A protein surface that mixes aromatic rings with charged and polar groups poses a chemical problem: a binder must cover the nonpolar parts while compensating any polar group that it cuts off from water. The site considered here, on a DUF1566 domain-containing protein from Campylobacter, is such a surface, built largely from loops and strands.

The target sequence is: MKRYIAASLLLCGLLHAEALSPTCYRDNDKNVVICNDKKLGRLMWQDEKQGFKVTWDEAQKYCKTLSLAGYKDWRLPTKVELLSIADHSRYNPALNTAFKYIADPKYSDYWSQTKYAVNSSYPWFVGFSLGYAGLNCVYCRPFVRCVRQY

The starting design, a minibinder of 68 residues, is: MIKERLEKYFSEEQVKIFFENFEYFLKEFIKETKKKGKKFTKKDLEEFLKILDEGADEFIKERKKFLQ

Structure prediction before any mutation:
């Protein structure tokens, strides 16, 4: 009975989640993923075979200097933007399946540009093991995935 | 309790992963604090526990959107 009820709710949730979830597709030639989100608009995401750990300041500089797909206006994503590419029907990783690369499917935490409103010394990250947001110190070393408005 | 709130929406394995990730980040913070010649204080721990609580709330919020 609990599994039956959960399955019914999951099915209903899938119908509503599809209406709220971004539609993403990968451009394999350019190593980017393009996602359309009702609230965030159309976003282009870096999706390259790489995974390096950086401080928060290094992550921002990396995205500012990134040249990819013929574009140079890359930036560190917001917390909300990172959460929009999470896939909460999955874990290890909880990442939208249009993405080809993740640095570590089990311990994949990615910097956001969003700082904790109470204490700006703690930027948010999103962990793609489960697709959840957390706070970290500015000198700790999550991964980076850059984004731009398309 | 944070664990009990999470268990309403997530499997035992998912809850385990959540706390393992928090433990990892706490250990990294302590290590980096020591490298800078600073002590990890009770106030630091209280701040991290507040961050864990707020992170769990955000995680549950995102899960509820999926289940709707």
């Amino acid at each position: 009975m609990k599994r039956y009820i959960a399955a019914s709710l999951l099915l209903c949730g899938l119908l509503h989640a599809e209406a709220l979830s971004p539609t993403c597709y990968r451009d394999n030639d350019k190593n980017v993923v393009i996602c359309n989100d009702k609230k965030l608009g159309r976003l282009m995401w870096q999706d390259e075979k790489q995974g390096f750990k950086v401080t928060w300041d290094e992550a921002q500089k990396y995205c500012k200097t990134l040249s990819l797909a013929g574009y140079k206006d890359w930036r560190l994503p917001t917390k909300v933007e990172l959460l929009s590419i999470a896939d909460h029907s999955r874990y290890n990783p909880a990442l939208n399946t249009a993405f080809k690369y993740i640095a570590d499917p089990k311990y994949s935490d990615y910097w956001s540009q969003t700082k904790y409103a109470v204490n700006s010394s703690y930027p948010w990250f999103v962990g793609f093991s489960l697709g959840y947001a957390g706070l970290n110190c500015v000198y700790c070393r999550p991964f980076v995935r850059c984004v731009r408005q398309y | 309790m944070i664990k009990e709130r999470l268990e309403k929406y997530f499997s035992e394995e998912q809850v385990k992963i959540f706390f393992e990730n928090f433990e990892y980040f706490l250990k990294e913070f302590i290590k980096e604090t020591k490298k800078k010649g600073k002590k990890f204080t009770k106030k630091d721990l209280e701040e991290f526990l507040k961050i864990l609580d707020e992170g769990a709330d955000e995680f549950i919020k995102e899960r509820k959107k999926f289940l709707q």

All structures and outcomes below are computed, and none is measured in the laboratory.

The starting binder meets the target with helices 2 and 3. Helix 2 runs from target Y91 and L130, past Y132, to the loop bearing C137 and Y139. Helix 3 runs from target Y122 and Y116 to H88 and S89. Each trial alters the running best, initially this starting design, and is compared with it.

Trial 1 gives the binder K36R, and the complex is predicted to be about as stable as before. Lysine and arginine at this helix 2 position both lie against target Y139. Each offers a long chain with a positive tip, so the ring probably sees little difference. The substitution is not kept.

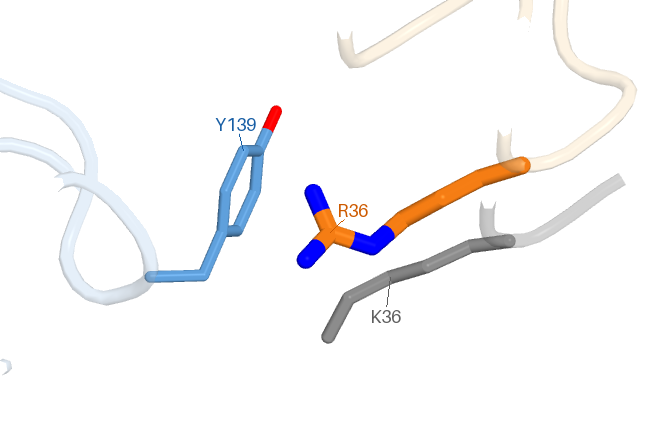
K36R beside target Y139, with the old side chain in gray, the new one in orange and target residues in blue. Each close-up shows one of several predicted models, with close polar atoms joined by dashes; the text counts only contacts that most of the models share.

The Q68M variant of trial 2 is essentially no different from the running best in predicted binding. The glutamine, in the binder's terminal loop, has no lasting contact with the target, and the methionine cannot be placed reliably. Q68 stays.

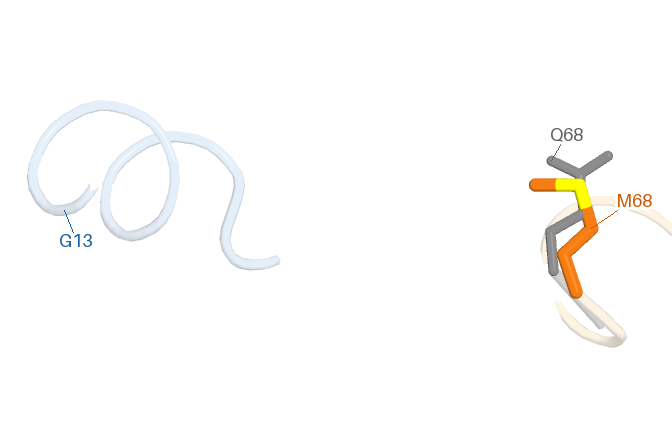
Q68M, shown with target G13.

In trial 3 the binder is modified through T33I, and its modelled affinity holds steady. The threonine in helix 2 only grazes target Y139, whereas isoleucine rests against it. The added nonpolar contact is apparently too modest to matter, and the starting design stands.

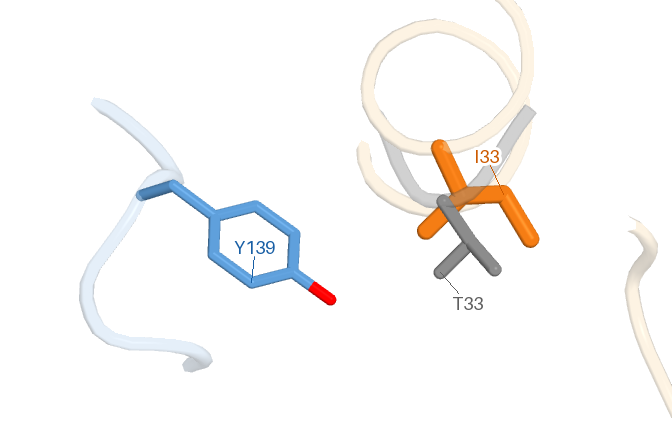
T33I beside target Y139.

If the binder acquires F59V/E62Y, as in trial 4, the complex is expected to remain about as stable. In helix 3, valine keeps the phenylalanine's contact with target Y132 but no longer reaches L130, while tyrosine meets target L83 and H88 just as glutamate does. Binder N21 also loses its hydrogen bond to target Y132. The substitutions may each be harmless or may offset one another, and neither is kept.

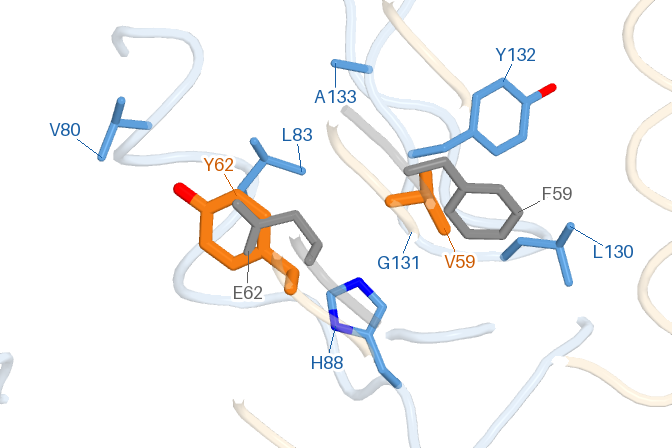
F59V/E62Y among target residues including L83, H88, L130 and Y132.

The F25N variant of trial 5 is predicted to be a stronger binder than the running best. The phenylalanine in helix 2 leans on target N136, whereas asparagine forms a hydrogen bond to D109, on a target strand. An amide can donate to a carboxylate as a phenyl ring cannot, which plausibly explains the gain. Nearby, binder N21 gives up its hydrogen bond to target Y132 and meets Y107, binder F29 reaches target C140, and binder E32 forms a salt bridge with target R141. The smaller residue may thus let the helix settle differently. F25N is carried forward.

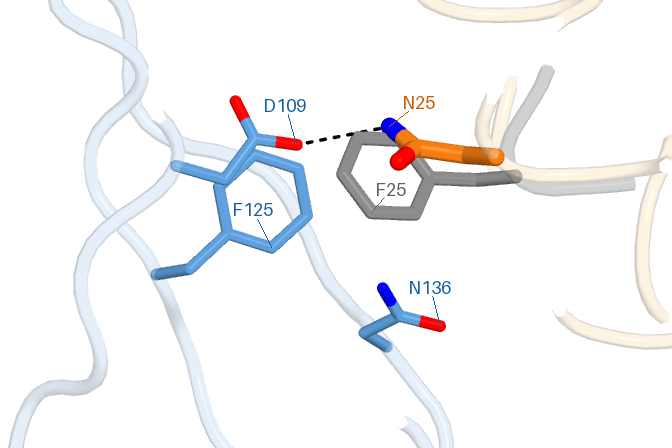
F25N with target D109, F125 and N136.

Trial 6 modifies the binder through F59L, and its computed affinity is about unchanged. Leucine covers target L130 and Y132 as phenylalanine does, suggesting that an aromatic ring is dispensable here. Among other shifts, binder D44 gains a hydrogen bond to target Y122, while binder E32 loses its salt bridge to target R141. F59 stays.

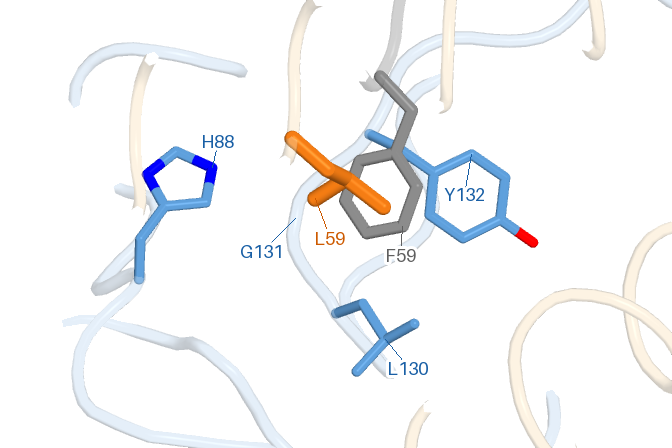
F59L with target H88, L130, G131 and Y132.

With F29L in trial 7, the complex is predicted to be about as stable as before. Leucine in helix 2 preserves the contacts with target C137 and C140 but lacks the phenylalanine's contact with Y139. Nonpolar cover over the cysteines appears sufficient, though the exchange brings no advantage and is not adopted.

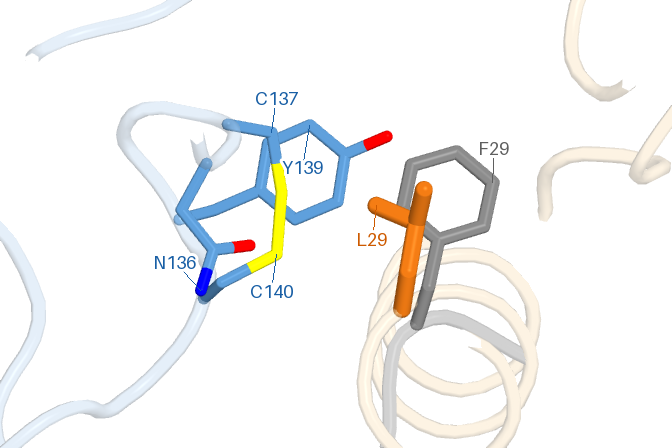
F29L with target N136, C137, Y139 and C140.

The E54I variant of trial 8 is predicted to bind far more strongly than the running best. The glutamate in helix 3 touches target Y116 and forms a hydrogen bond to it. Isoleucine sacrifices that bond but nestles against target Y116, W124 and L135, and binder E62 gains contact with target L83. The likely reason is that this aromatic and aliphatic patch suits a hydrocarbon side chain, whereas a carboxylate is costly to strip of water. E54I joins F25N in the running best.

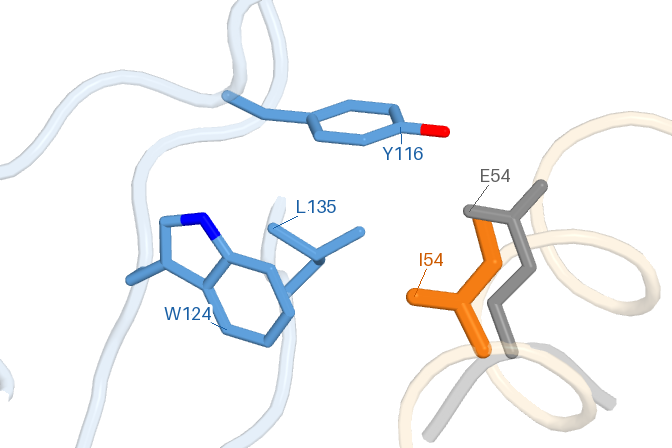
E54I with target Y116, W124 and L135.

In trial 9 the binder is altered through E32S/E62P, and its modelled affinity falls sharply. Serine in helix 2 still touches target Y139 but loses the salt bridge to R141. Proline loses the glutamate's contact with target L83 and, having no backbone amide hydrogen, may distort helix 3. The hydrogen bond from binder T33 to target Y139 also disappears. The damage cannot be assigned to either substitution alone, and both are dropped.

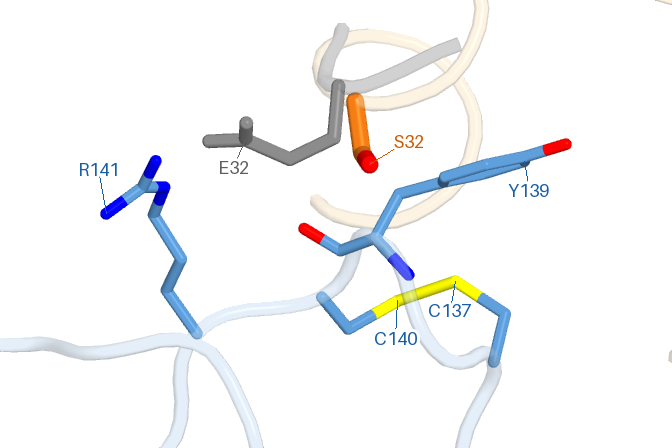
E32S with target C137, Y139, C140 and R141.

Assuming the binder acquires Y24K, as in trial 10, the complex is expected to be less stable. The tyrosine in helix 2 lies against target Y107 and forms a hydrogen bond to target K53. Lysine retains only the Y107 contact, and may be repelled by the like charge of target K53. A new hydrogen bond from binder E28 to the backbone of target R141 evidently does not compensate, so Y24 stays.

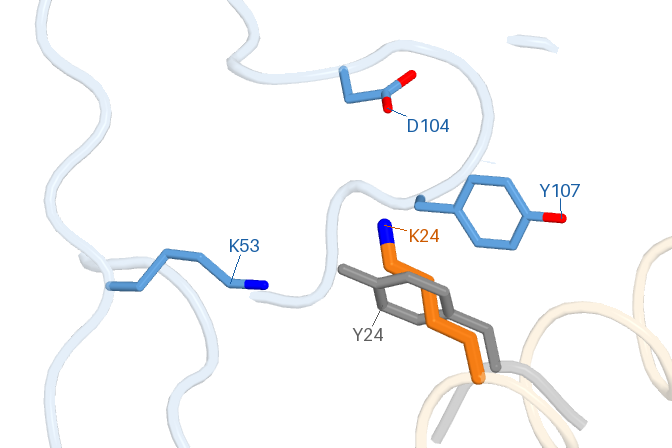
Y24K with target K53, D104 and Y107.

The F18M variant of trial 11 is a weaker binder than the running best in the prediction. The phenylalanine in helix 2 rests on target Y132, while methionine meets L130 instead. Binder F10 moves onto target Y132, but binder E13 and Q14 part from target Y91. A rigid ring may seat this end of the helix better than a flexible chain does, and F18 is retained.

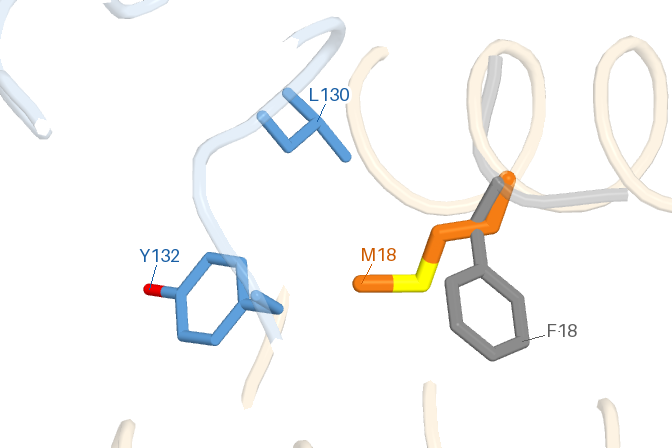
F18M with target L130 and Y132.

Trial 12 modifies the binder through E28I/F59W, and its computed affinity falls. The glutamate in helix 2 only brushes target K53, and isoleucine finds no stable partner. Tryptophan covers target L130 and Y132, as phenylalanine does. These contacts do little to explain the decline, which could reflect the larger ring, the lost negative charge near target K53, or both. The pair is discarded.

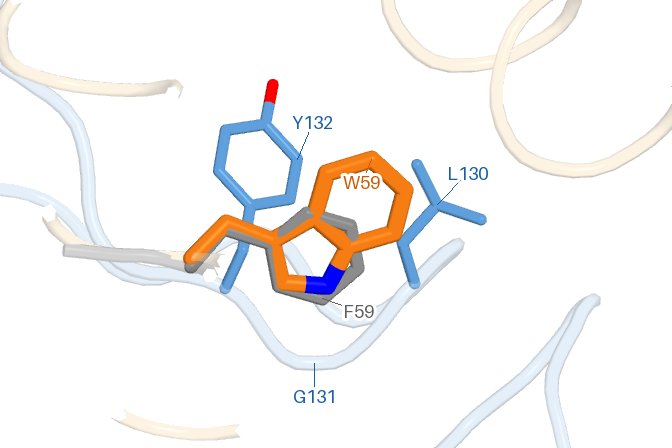
F59W with target L130, G131 and Y132.

When the binder takes on N21F in trial 13, the complex is predicted to be far less stable. The asparagine in helix 2 touches target Y107 and forms a hydrogen bond to S129. Phenylalanine spreads over target Y107, D109, F125 and Y132, but the S129 bond is lost, as is the bond from binder N25 to target D109. The ring probably crowds a polar region, so that broader contact comes at the expense of well-matched partners. N21 stays.

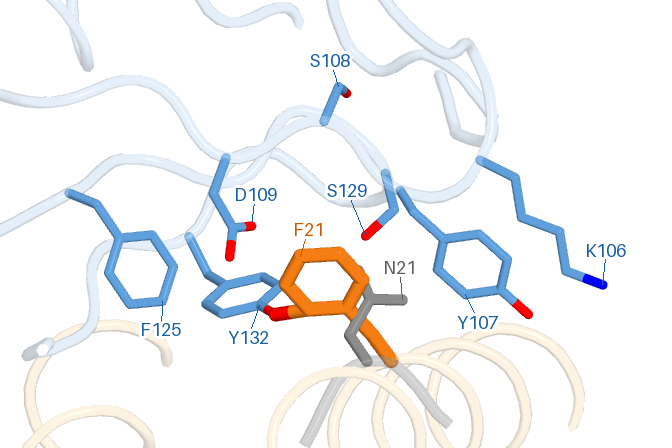
N21F among target residues including Y107, D109, F125, S129 and Y132.

The F59D variant of trial 14 is modelled as a far weaker binder than the running best. Aspartate remains beside target Y132 but loses L130. The surroundings also rearrange, with binder F18 leaving target Y132 as binder F10, E62 and R63 move in. Valine also lacks the L130 contact in trial 4, without a net penalty, so the likelier cause is a charge placed in a nonpolar cluster. The substitution is rejected.

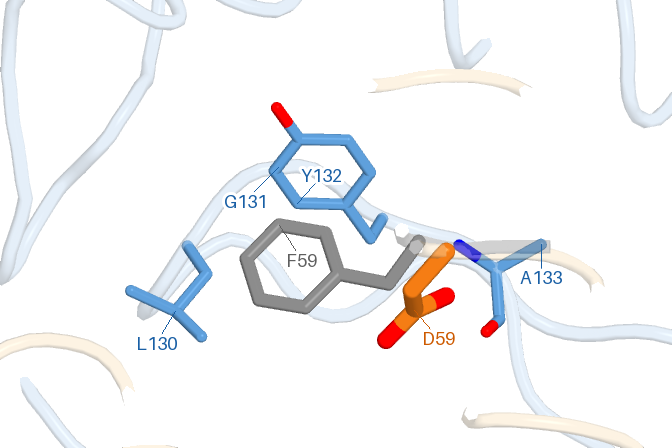
F59D with target L130, G131, Y132 and A133.

In trial 15 the binder is changed through N21Y, and its predicted affinity drops steeply. Tyrosine touches target Y107, D109 and Y132, trading the hydrogen bond to S129 for one to D109. Meanwhile, binder N25 loses its bond to target D109, and binder Y24 its bond to target K53. Since both aromatic replacements disturb N25, bulk seems to be the difficulty, and a hydroxyl does not remedy it. N21 again stays.

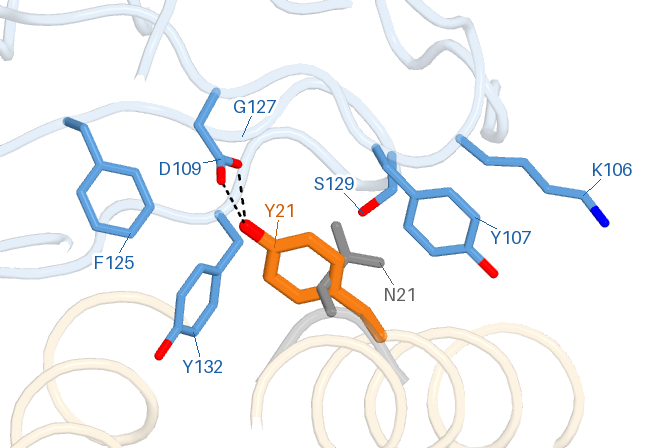
N21Y among target residues including Y107, D109, S129 and Y132.

Given F66Y in trial 16, the complex is expected to be about as stable as before. Either ring, late in helix 3, lies against target H88. The added hydroxyl gains no hydrogen bond to the target, and the running best is unchanged.

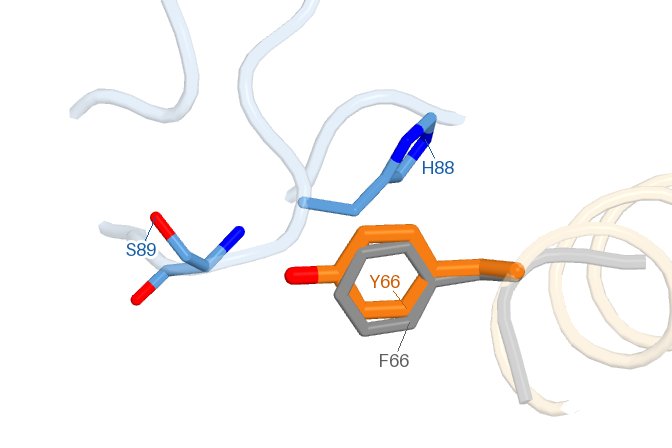
F66Y with target H88 and S89.

The T33F variant of trial 17 is predicted to bind far more weakly than the running best. In this background the threonine forms a hydrogen bond to target Y139, whereas phenylalanine makes no persistent contact. Binder E32 also loses its salt bridge to target R141. Isoleucine is tolerated in trial 3, where there is no such hydrogen bond to lose, so the cost here may come from the lost bond, the size of the ring, or both. T33 is retained.

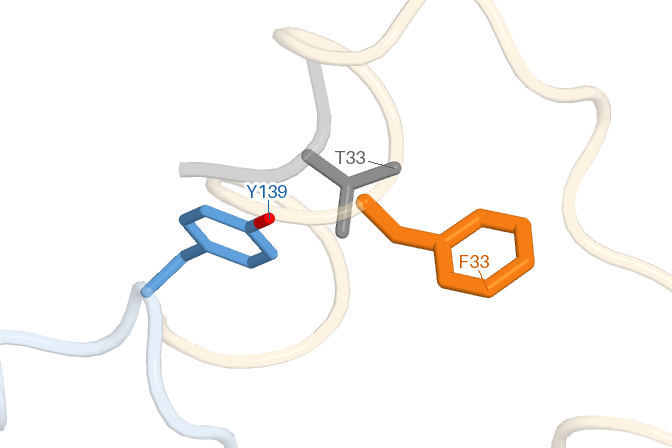
T33F beside target Y139.

Trial 18 modifies the binder through K36R/F48Q, and its modelled affinity rises. Arginine rests on target Y139 as lysine does. In helix 3, the phenylalanine only skims target N136, and the glutamine only skims target Y122. The clearer changes lie further along that helix, where binder E58 exchanges its salt bridge with target K79 for contact with A133, and binder E62 reaches target H88 and Y132. A small repositioning of helix 3 may be responsible. The neutral result for K36R in trial 1 points toward F48Q, but the background differs and F48Q is never tested alone. Both are carried forward.

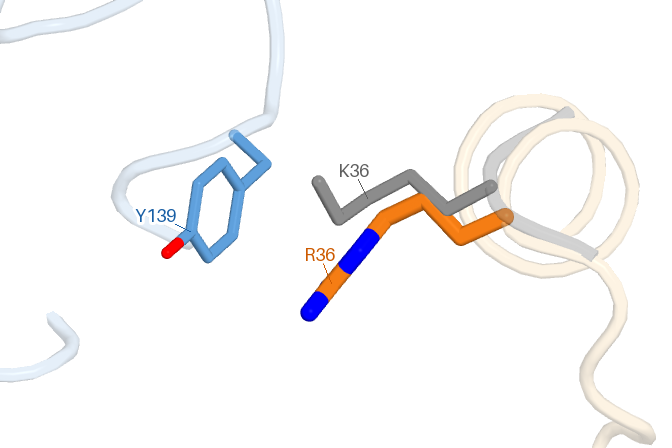
K36R beside target Y139.

If the binder acquires E32Q/F59L, as in trial 19, the predicted stability of the complex stays about the same. Glutamine replaces the salt bridge to target R141 with contacts to Y139 and C140, and leucine again covers target L130 and Y132. The salt bridge therefore appears replaceable, at least in this pairing. Neither substitution is kept.

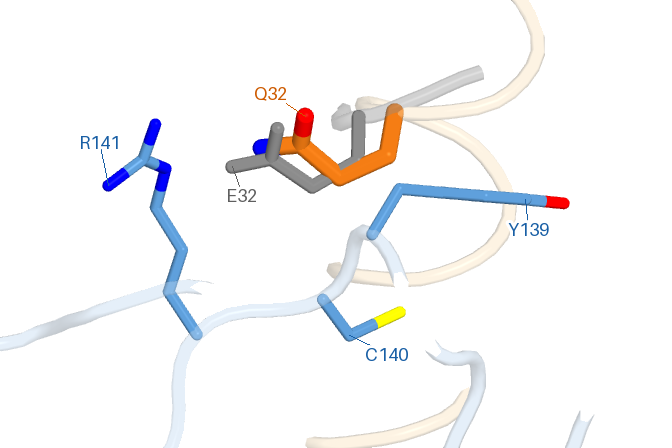
E32Q with target Y139, C140 and R141.

The best design overall carries F25N/K36R/F48Q/E54I. It is predicted to bind far better than the starting design, and its interface is modelled with confidence.

Its sequence is: MIKERLEKYFSEEQVKIFFENFEYNLKEFIKETKKRGKKFTKKDLEEQLKILDIGADEFIKERKKFLQ

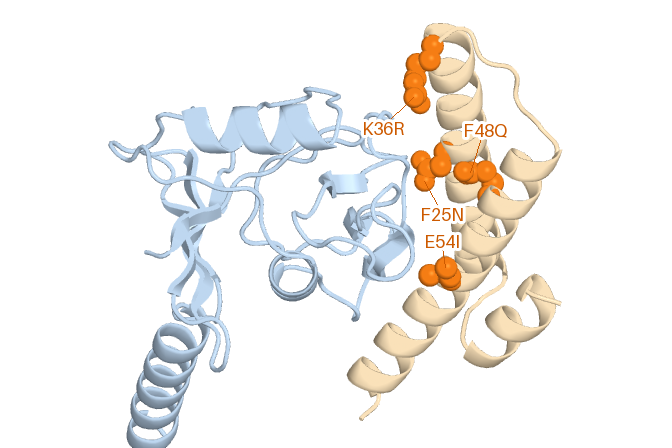
The whole final complex, with the target in pale blue, the binder in pale orange and the side chains that differ from the start as orange spheres.

Against this target, the predictions favor nonpolar side chains over the hydrophobic patches. Binder position 54 does much better with isoleucine than with glutamate against target Y116, W124 and L135. Around target L130 and Y132, binder position 18 prefers phenylalanine to methionine, and position 59 accepts phenylalanine or leucine. Binder I17 and I51 border these patches, although neither is varied.

In the middle of helix 2, the predictions favor polar groups of the proper size: a compact asparagine at binder position 21, another at 25 to bond with target D109, and a tyrosine at 24 to bond with target K53. Binder positions 29, 36 and 66 tolerate conservative exchanges, and glutamine at 48 is favored in company with arginine at 36.

The changes to avoid in the binder are aromatic rings at 21 and 33, a negative charge at 59 and lysine at 24. Proline within helix 3 and tryptophan at 59 are also suspect, though each is seen only alongside another substitution.